Client: The target is the ascorbate-specific PTS system EIIA component from Fusobacterium.
Target sequence: MLEKDIRSKVNIIDSIENWEKAIKLAAKPLLLDNSVTENYVRAMVNNVRKFGAYIVINDTIALAHSRPEDGVMRNCLSLLKINEGVVFDENLGDKVYLIFVLGAVSNRSHIDILLKLMEIIDNHDMVQRLIDATSIATLIEILQEVI
Starting antibody Fv, with H: for the heavy chain and L: for the light chain, each numbered sequentially: VH: QVQLQQSDAELVKPGASVKISCKASGYNFTYSSMHWAKQKPEQGLEWIGYISPRNGNSKYNEKFKGKATLTADKSSSTAYMQLNSLTSEDSAVYFCKRYNFGHWGQGTTLTVSS VL: DIQMTQSPASLSVSVGETVTITCRASENIGDALAWYQQKQGKSPQLLVYAAYILKDGVPSRFSGSGSGTQYSLKINSLQSEDFGSYYCQHYLSAVWTFGGGTRLEIK
Structures and outcomes alike are computed by a structure prediction model, and no experiment has tested them. The first trial is L:D56E, in CDR-L2. What does that replacement do?

Consultant: The predicted effect is negative, so the starting design remains the running best. L:D56 sits close to target E17, and both carry negative charge. L:E56 has no steady contact with the target at all. Losing an unfavorable pairing might be expected to help, so the contacts don't explain this result.

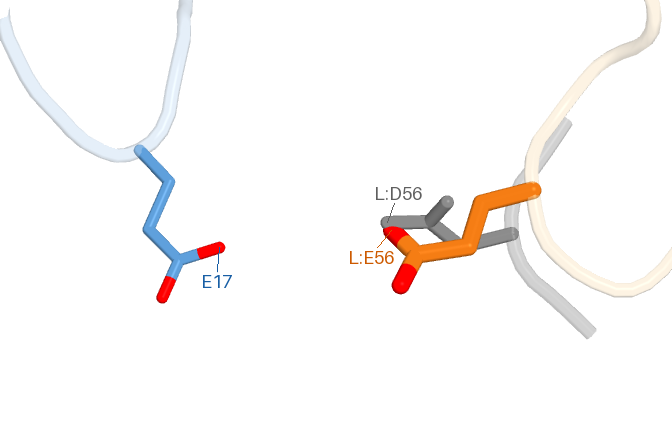
Close-up of L:D56E near target E17, with the old side chain gray, the new one orange and the target's residue blue. These views use one predicted model apiece and draw its polar contacts as dashes; only those that persist from model to model count as bonds in the text.

Client: The next trial makes two replacements in the heavy chain: H:S32R in CDR-H1 and H:N100K in CDR-H3. How does the pair fare?

Consultant: Predicted affinity falls sharply, and neither replacement is kept. In the running best, H:S32 hydrogen-bonds to target D14. The side chain of H:N100 hydrogen-bonds to the backbone of I12 and D14, and its own backbone also bonds to D14. With both replacements, the model can't settle on a reliable placement, so there are no new contacts to read. Positive charge should suit D14, so the likelier problem is bulk: both new side chains are much longer. The trial can't say which one matters more.

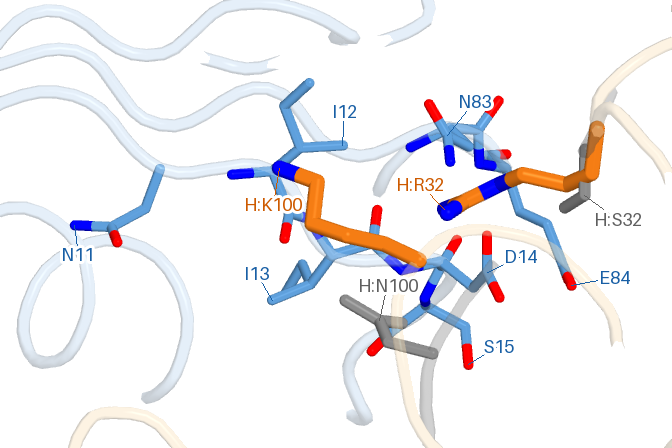
H:S32R and H:N100K, laid onto the earlier design's pose, near target I12, D14, N83 and E84.

Client: Now H:Y31H in CDR-H1 together with H:Y99R in CDR-H3. Does the modelled interaction get stronger or weaker?

Consultant: Much weaker, and the running best is unchanged. H:Y31 lies against target N83 and E84. H:Y99 covers I12 with its ring, while its backbone hydrogen-bonds to D14. The double variant again has no dependable pose. One plausible reason is that arginine at 99 gives up the aromatic ring that suits I12, but H:Y31H changes at the same time, so the blame can't be assigned.

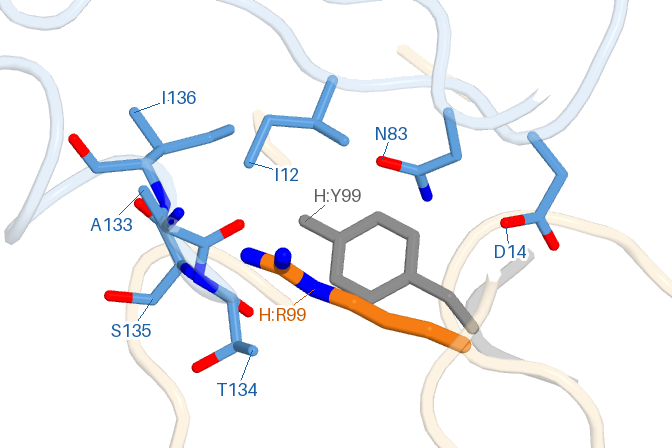
H:Y99R, laid onto the earlier design's pose, near target I12, D14, T134 and I136.

Client: What about H:R98K in CDR-H3 with L:Y49G in the light-chain framework?

Consultant: The predicted effect is strongly negative, and both are dropped. H:R98 forms salt bridges with target D14 and E84 and also lies against D14. L:Y49 makes only slight contact with I13 and L25. Lysine keeps the positive charge, yet the variant has no trustworthy placement. Perhaps charge alone doesn't replace arginine's larger charged group, or perhaps removing the whole tyrosine side chain does the damage. The pair leaves that open.

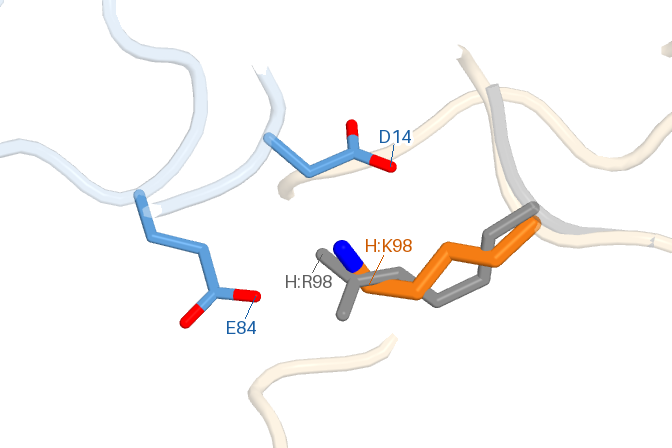
H:R98K, laid onto the earlier design's pose, near target D14 and E84.

Client: The next pair is H:N55L in CDR-H2 and H:F101W in CDR-H3. Is predicted affinity up or down?

Consultant: Down, so the running best keeps H:N55 and H:F101. H:N55 hardly meets target D132, whereas H:L55 rests against it. H:F101 contacts I13 and S15, and H:W101 keeps only I13. Away from the replacements, L:D56 is no longer close to E17. A greasy leucine is a poor chemical match for a charged aspartate, which may contribute, but the larger ring at 101 could matter as well.

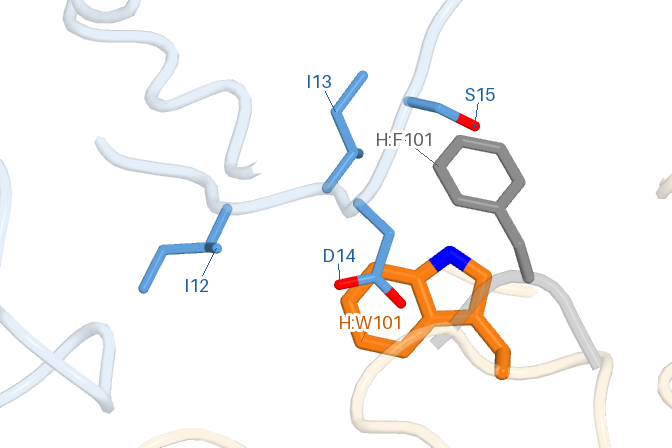
H:F101W near target I12, I13, D14 and S15.

Client: Position 55 comes up again, this time alone, as H:N55R. What happens?

Consultant: Predicted affinity stays about level, and the running best keeps asparagine. H:R55 now lies against target D132, where H:N55 made only slight contact, and H:Y31 also reaches Y97. Opposite charges should attract here, but H:R54 already forms a salt bridge with D132, so a second arginine may add little.

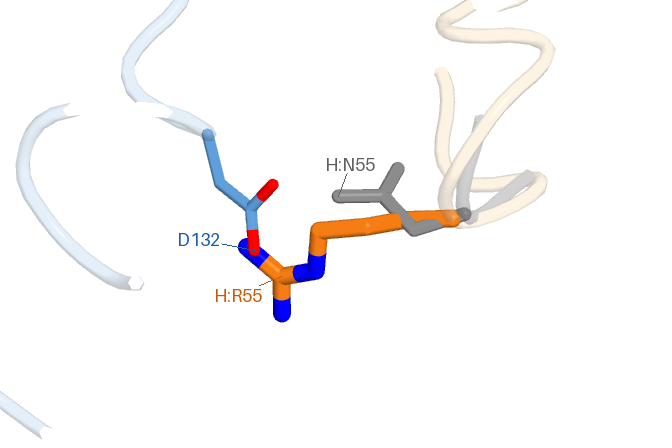
H:N55R near target D132.

Client: Turning to the light chain, L:D31N is in CDR-L1. Does it help or hurt?

Consultant: It helps: predicted affinity rises, and L:N31 is carried forward. L:D31 lies against target S8. L:N31 keeps that contact, and its side chain adds a hydrogen bond to the backbone of S8. Nearby, L:N28 loses its contact with R7. The likely gain is that asparagine offers a neutral, polar group that can hydrogen-bond without bringing a charge.

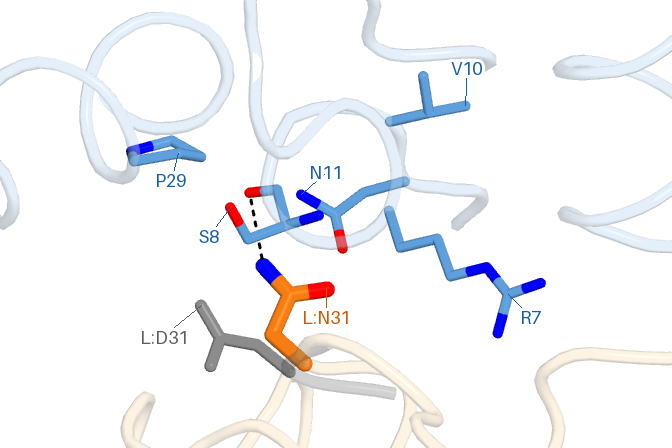
L:D31N near target R7, S8, N11 and P29.

Client: With L:N31 in place, the next trial combines H:Y31M in CDR-H1 and H:N100S in CDR-H3. What is the verdict?

Consultant: The modelled interaction gets stronger, and both replacements join the running best. H:Y31 touches target N83 and E84, and H:M31 touches those two plus Y97. H:S100 keeps hydrogen bonds to D14 through both its side chain and its backbone, but it gives up the side-chain bond to the backbone of I12 and the contact with I13. L:N31 also loses its bond and close contact with S8. Methionine's flexible, nonpolar chain may suit the ring of Y97, though the trial doesn't separate the two replacements.

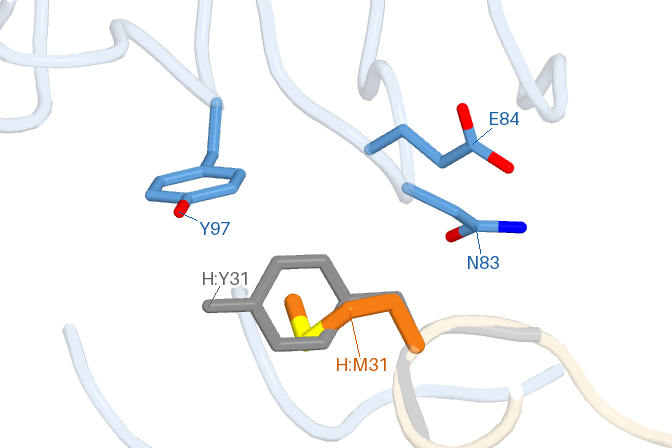
H:Y31M near target N83, E84 and Y97.

Client: Next are L:N31A in CDR-L1 and L:S93D in CDR-L3. Where does that pair land?

Consultant: Below the running best, with a negative predicted effect, so L:N31 and L:S93 stay. L:N31 now only grazes target R7 and S8, while L:A31 sits more firmly against S8. L:S93 and L:D93 both make slight contact with S135 and A137. Elsewhere, L:Y52 loses its contact with K28. Alanine can't hydrogen-bond through its side chain, but asparagine wasn't doing so in this pose either, so the contacts give no clear cause.

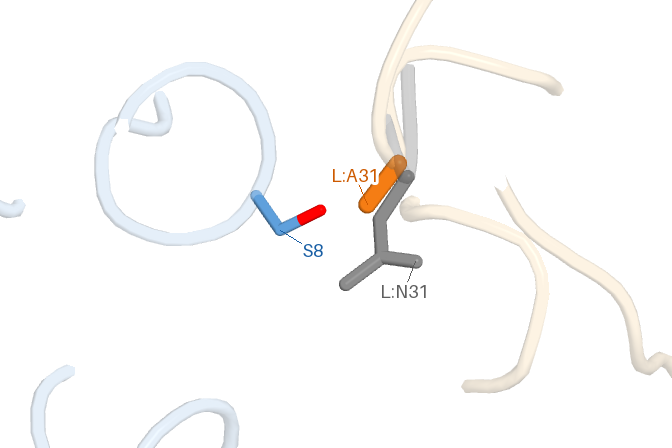
L:N31A near target S8.

Client: H:Y99E is tried alone. How does glutamate do at that CDR-H3 position?

Consultant: Very poorly: predicted affinity drops by a large margin, and H:Y99 stays. Tyrosine lies against target I12, and its backbone hydrogen-bonds to D14. With glutamate, the model finds no convincing pose. The loss of the aromatic ring beside I12 is a likely reason, and it also fits the poor result when arginine stood here alongside H:Y31H.

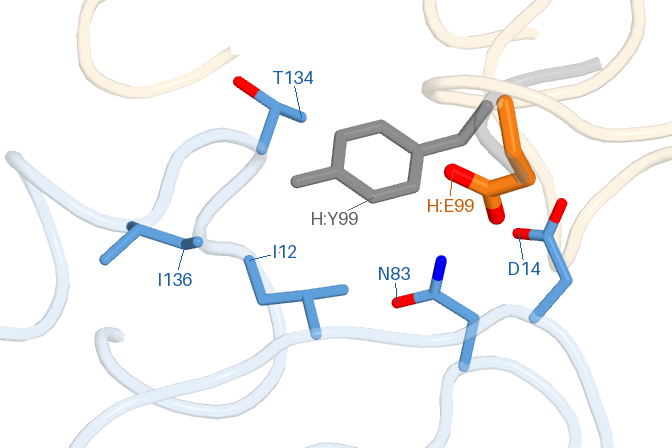
H:Y99E, laid onto the earlier design's pose, near target I12, D14, T134 and I136.

Client: H:R98N also stands alone. What does asparagine do in place of that arginine?

Consultant: It weakens the modelled interaction, and H:R98 is retained. The arginine's salt bridges with target D14 and E84 disappear, leaving a hydrogen bond to D14. H:N28 gains contact with E84, including a bond from its backbone, but H:M31 loses N83 and Y97. The probable reason is charge: neutral asparagine can't balance two acidic residues.

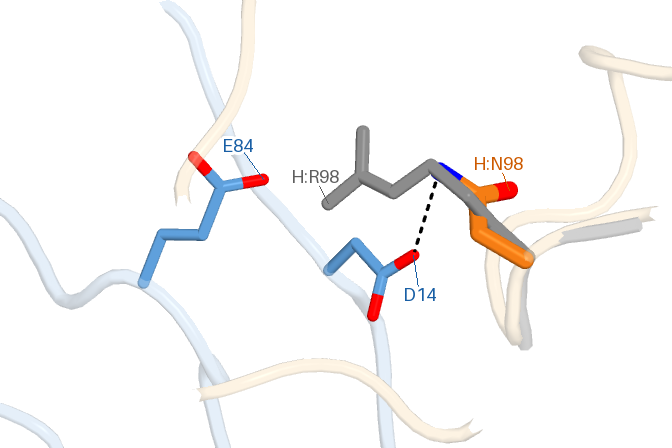
H:R98N near target D14 and E84.

Client: How about H:S32E in CDR-H1 with H:F101Y in CDR-H3?

Consultant: The predicted effect is negative, and neither is adopted. H:S32 only grazes target D14 and N83 in this pose. H:E32 touches N83 but brings its negative charge close to D14 and E84. H:F101 contacts I13 and S15; H:Y101 swaps S15 for I12 and adds a side-chain hydrogen bond to I12's backbone. H:M31 again loses N83 and Y97. Repulsion between like charges at 32 is the likeliest cause, though H:F101Y can't be cleared.

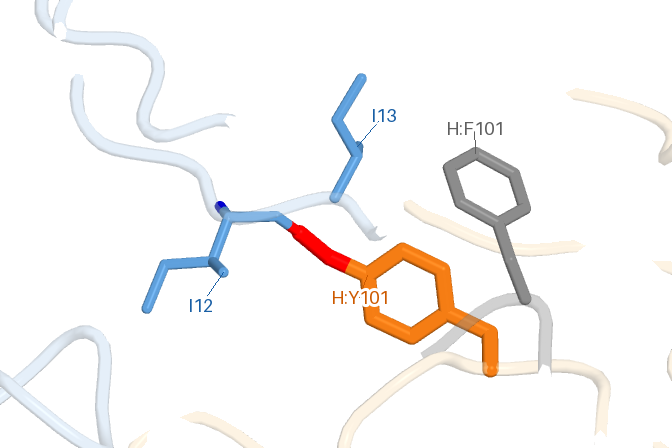
H:F101Y near target I12 and I13, with the old binder laid onto the new pose.

Client: Back in CDR-L3, the replacements are L:L92Y and L:A94G. Which way do they move things?

Consultant: Upward: predicted affinity rises, and both enter the running best. L:L92 lies against target R7 and I136. L:Y92 keeps those contacts, adds A137 and I140, and hydrogen-bonds to R7. The backbone bonds to I136 and A137 persist. Position 94 only grazes S135 before and after. A tyrosine offers both a broad ring for nonpolar neighbors and a polar group for R7, so it's the more likely source of the gain, but the pair isn't separated.

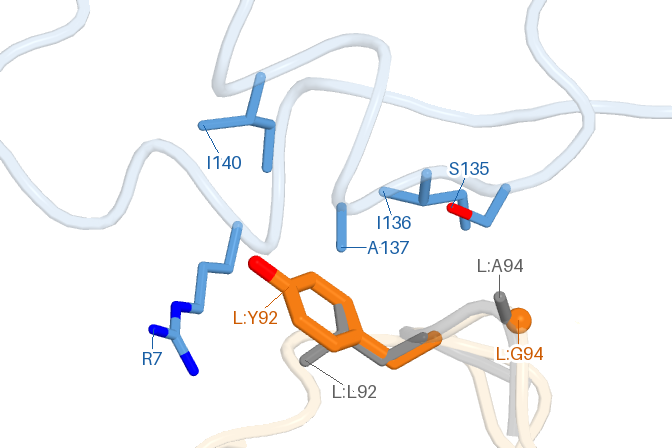
L:L92Y and L:A94G near target R7, S135, I136, A137 and I140.

Client: And L:N28D in CDR-L1 with L:Y91W in CDR-L3?

Consultant: Predicted affinity falls steeply, and both are rejected. Yet the local contacts barely change: position 28 still lies against target R7 and bonds to it through its backbone, and position 91 still rests on I136. The one recorded loss is a hydrogen bond between H:S100 and D14. That seems too little to account for so large a drop, so the cause stays unclear.

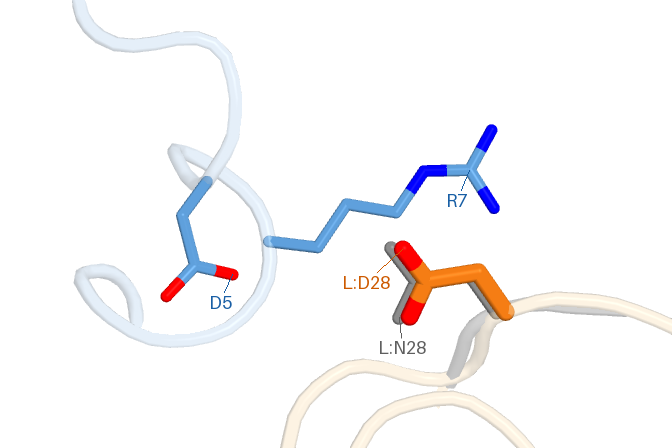
L:N28D near target D5 and R7.

Client: Which design comes out on top, and how does it compare with the start?

Consultant: The best is the one carrying L:D31N, H:Y31M, H:N100S, L:L92Y and L:A94G. Its predicted affinity is far above the starting design's, and its modelled interface is confident.
Final design: VH: QVQLQQSDAELVKPGASVKISCKASGYNFTMSSMHWAKQKPEQGLEWIGYISPRNGNSKYNEKFKGKATLTADKSSSTAYMQLNSLTSEDSAVYFCKRYSFGHWGQGTTLTVSS VL: DIQMTQSPASLSVSVGETVTITCRASENIGNALAWYQQKQGKSPQLLVYAAYILKDGVPSRFSGSGSGTQYSLKINSLQSEDFGSYYCQHYYSGVWTFGGGTRLEIK

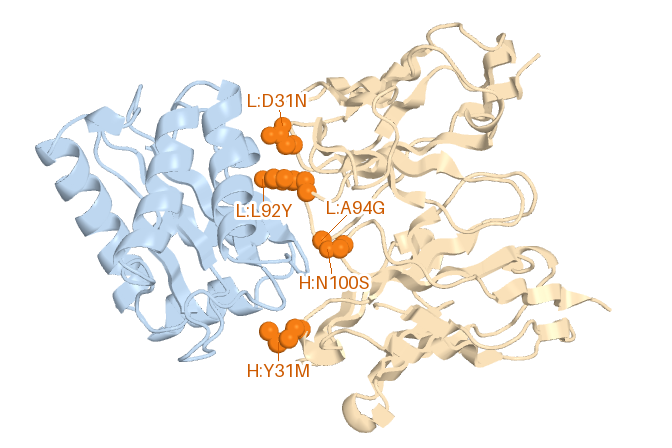
The whole final complex, with the target pale blue, the binder pale orange and the side chains that differ from the start shown as orange spheres.

Client: So what does this target want from a binder?

Consultant: The predictions favor positive charge facing the acidic residues D14, E84 and D132. H:R98 serves the first two: asparagine alone is worse there, and lysine fails in a pair. H:R54 serves D132 but is never varied, and a further arginine at H:55 adds nothing.

Beside I12, H:99 favors tyrosine; glutamate alone fails badly, as does arginine in a pair. Near D14, small polar residues look best: serine at H:32 and H:100. Larger or charged replacements there do worse, though always in pairs. H:M31 suits N83, E84 and Y97, and phenylalanine remains the choice at H:101, both with the same doubt.

On the light chain, tyrosine at L:92 appears to suit R7 and the nonpolar group I136, A137 and I140. Asparagine at L:31 beats aspartate, even though its bond to S8 doesn't last. L:N28 and L:Y91 are best left together, and L:D56 is better than glutamate for reasons the contacts don't show.

What to avoid is negative charge near D14 and E84, loss of the ring at H:99, and bulk where H:S32 and H:S100 sit. A new contact isn't enough in itself: several weaker variants gain one.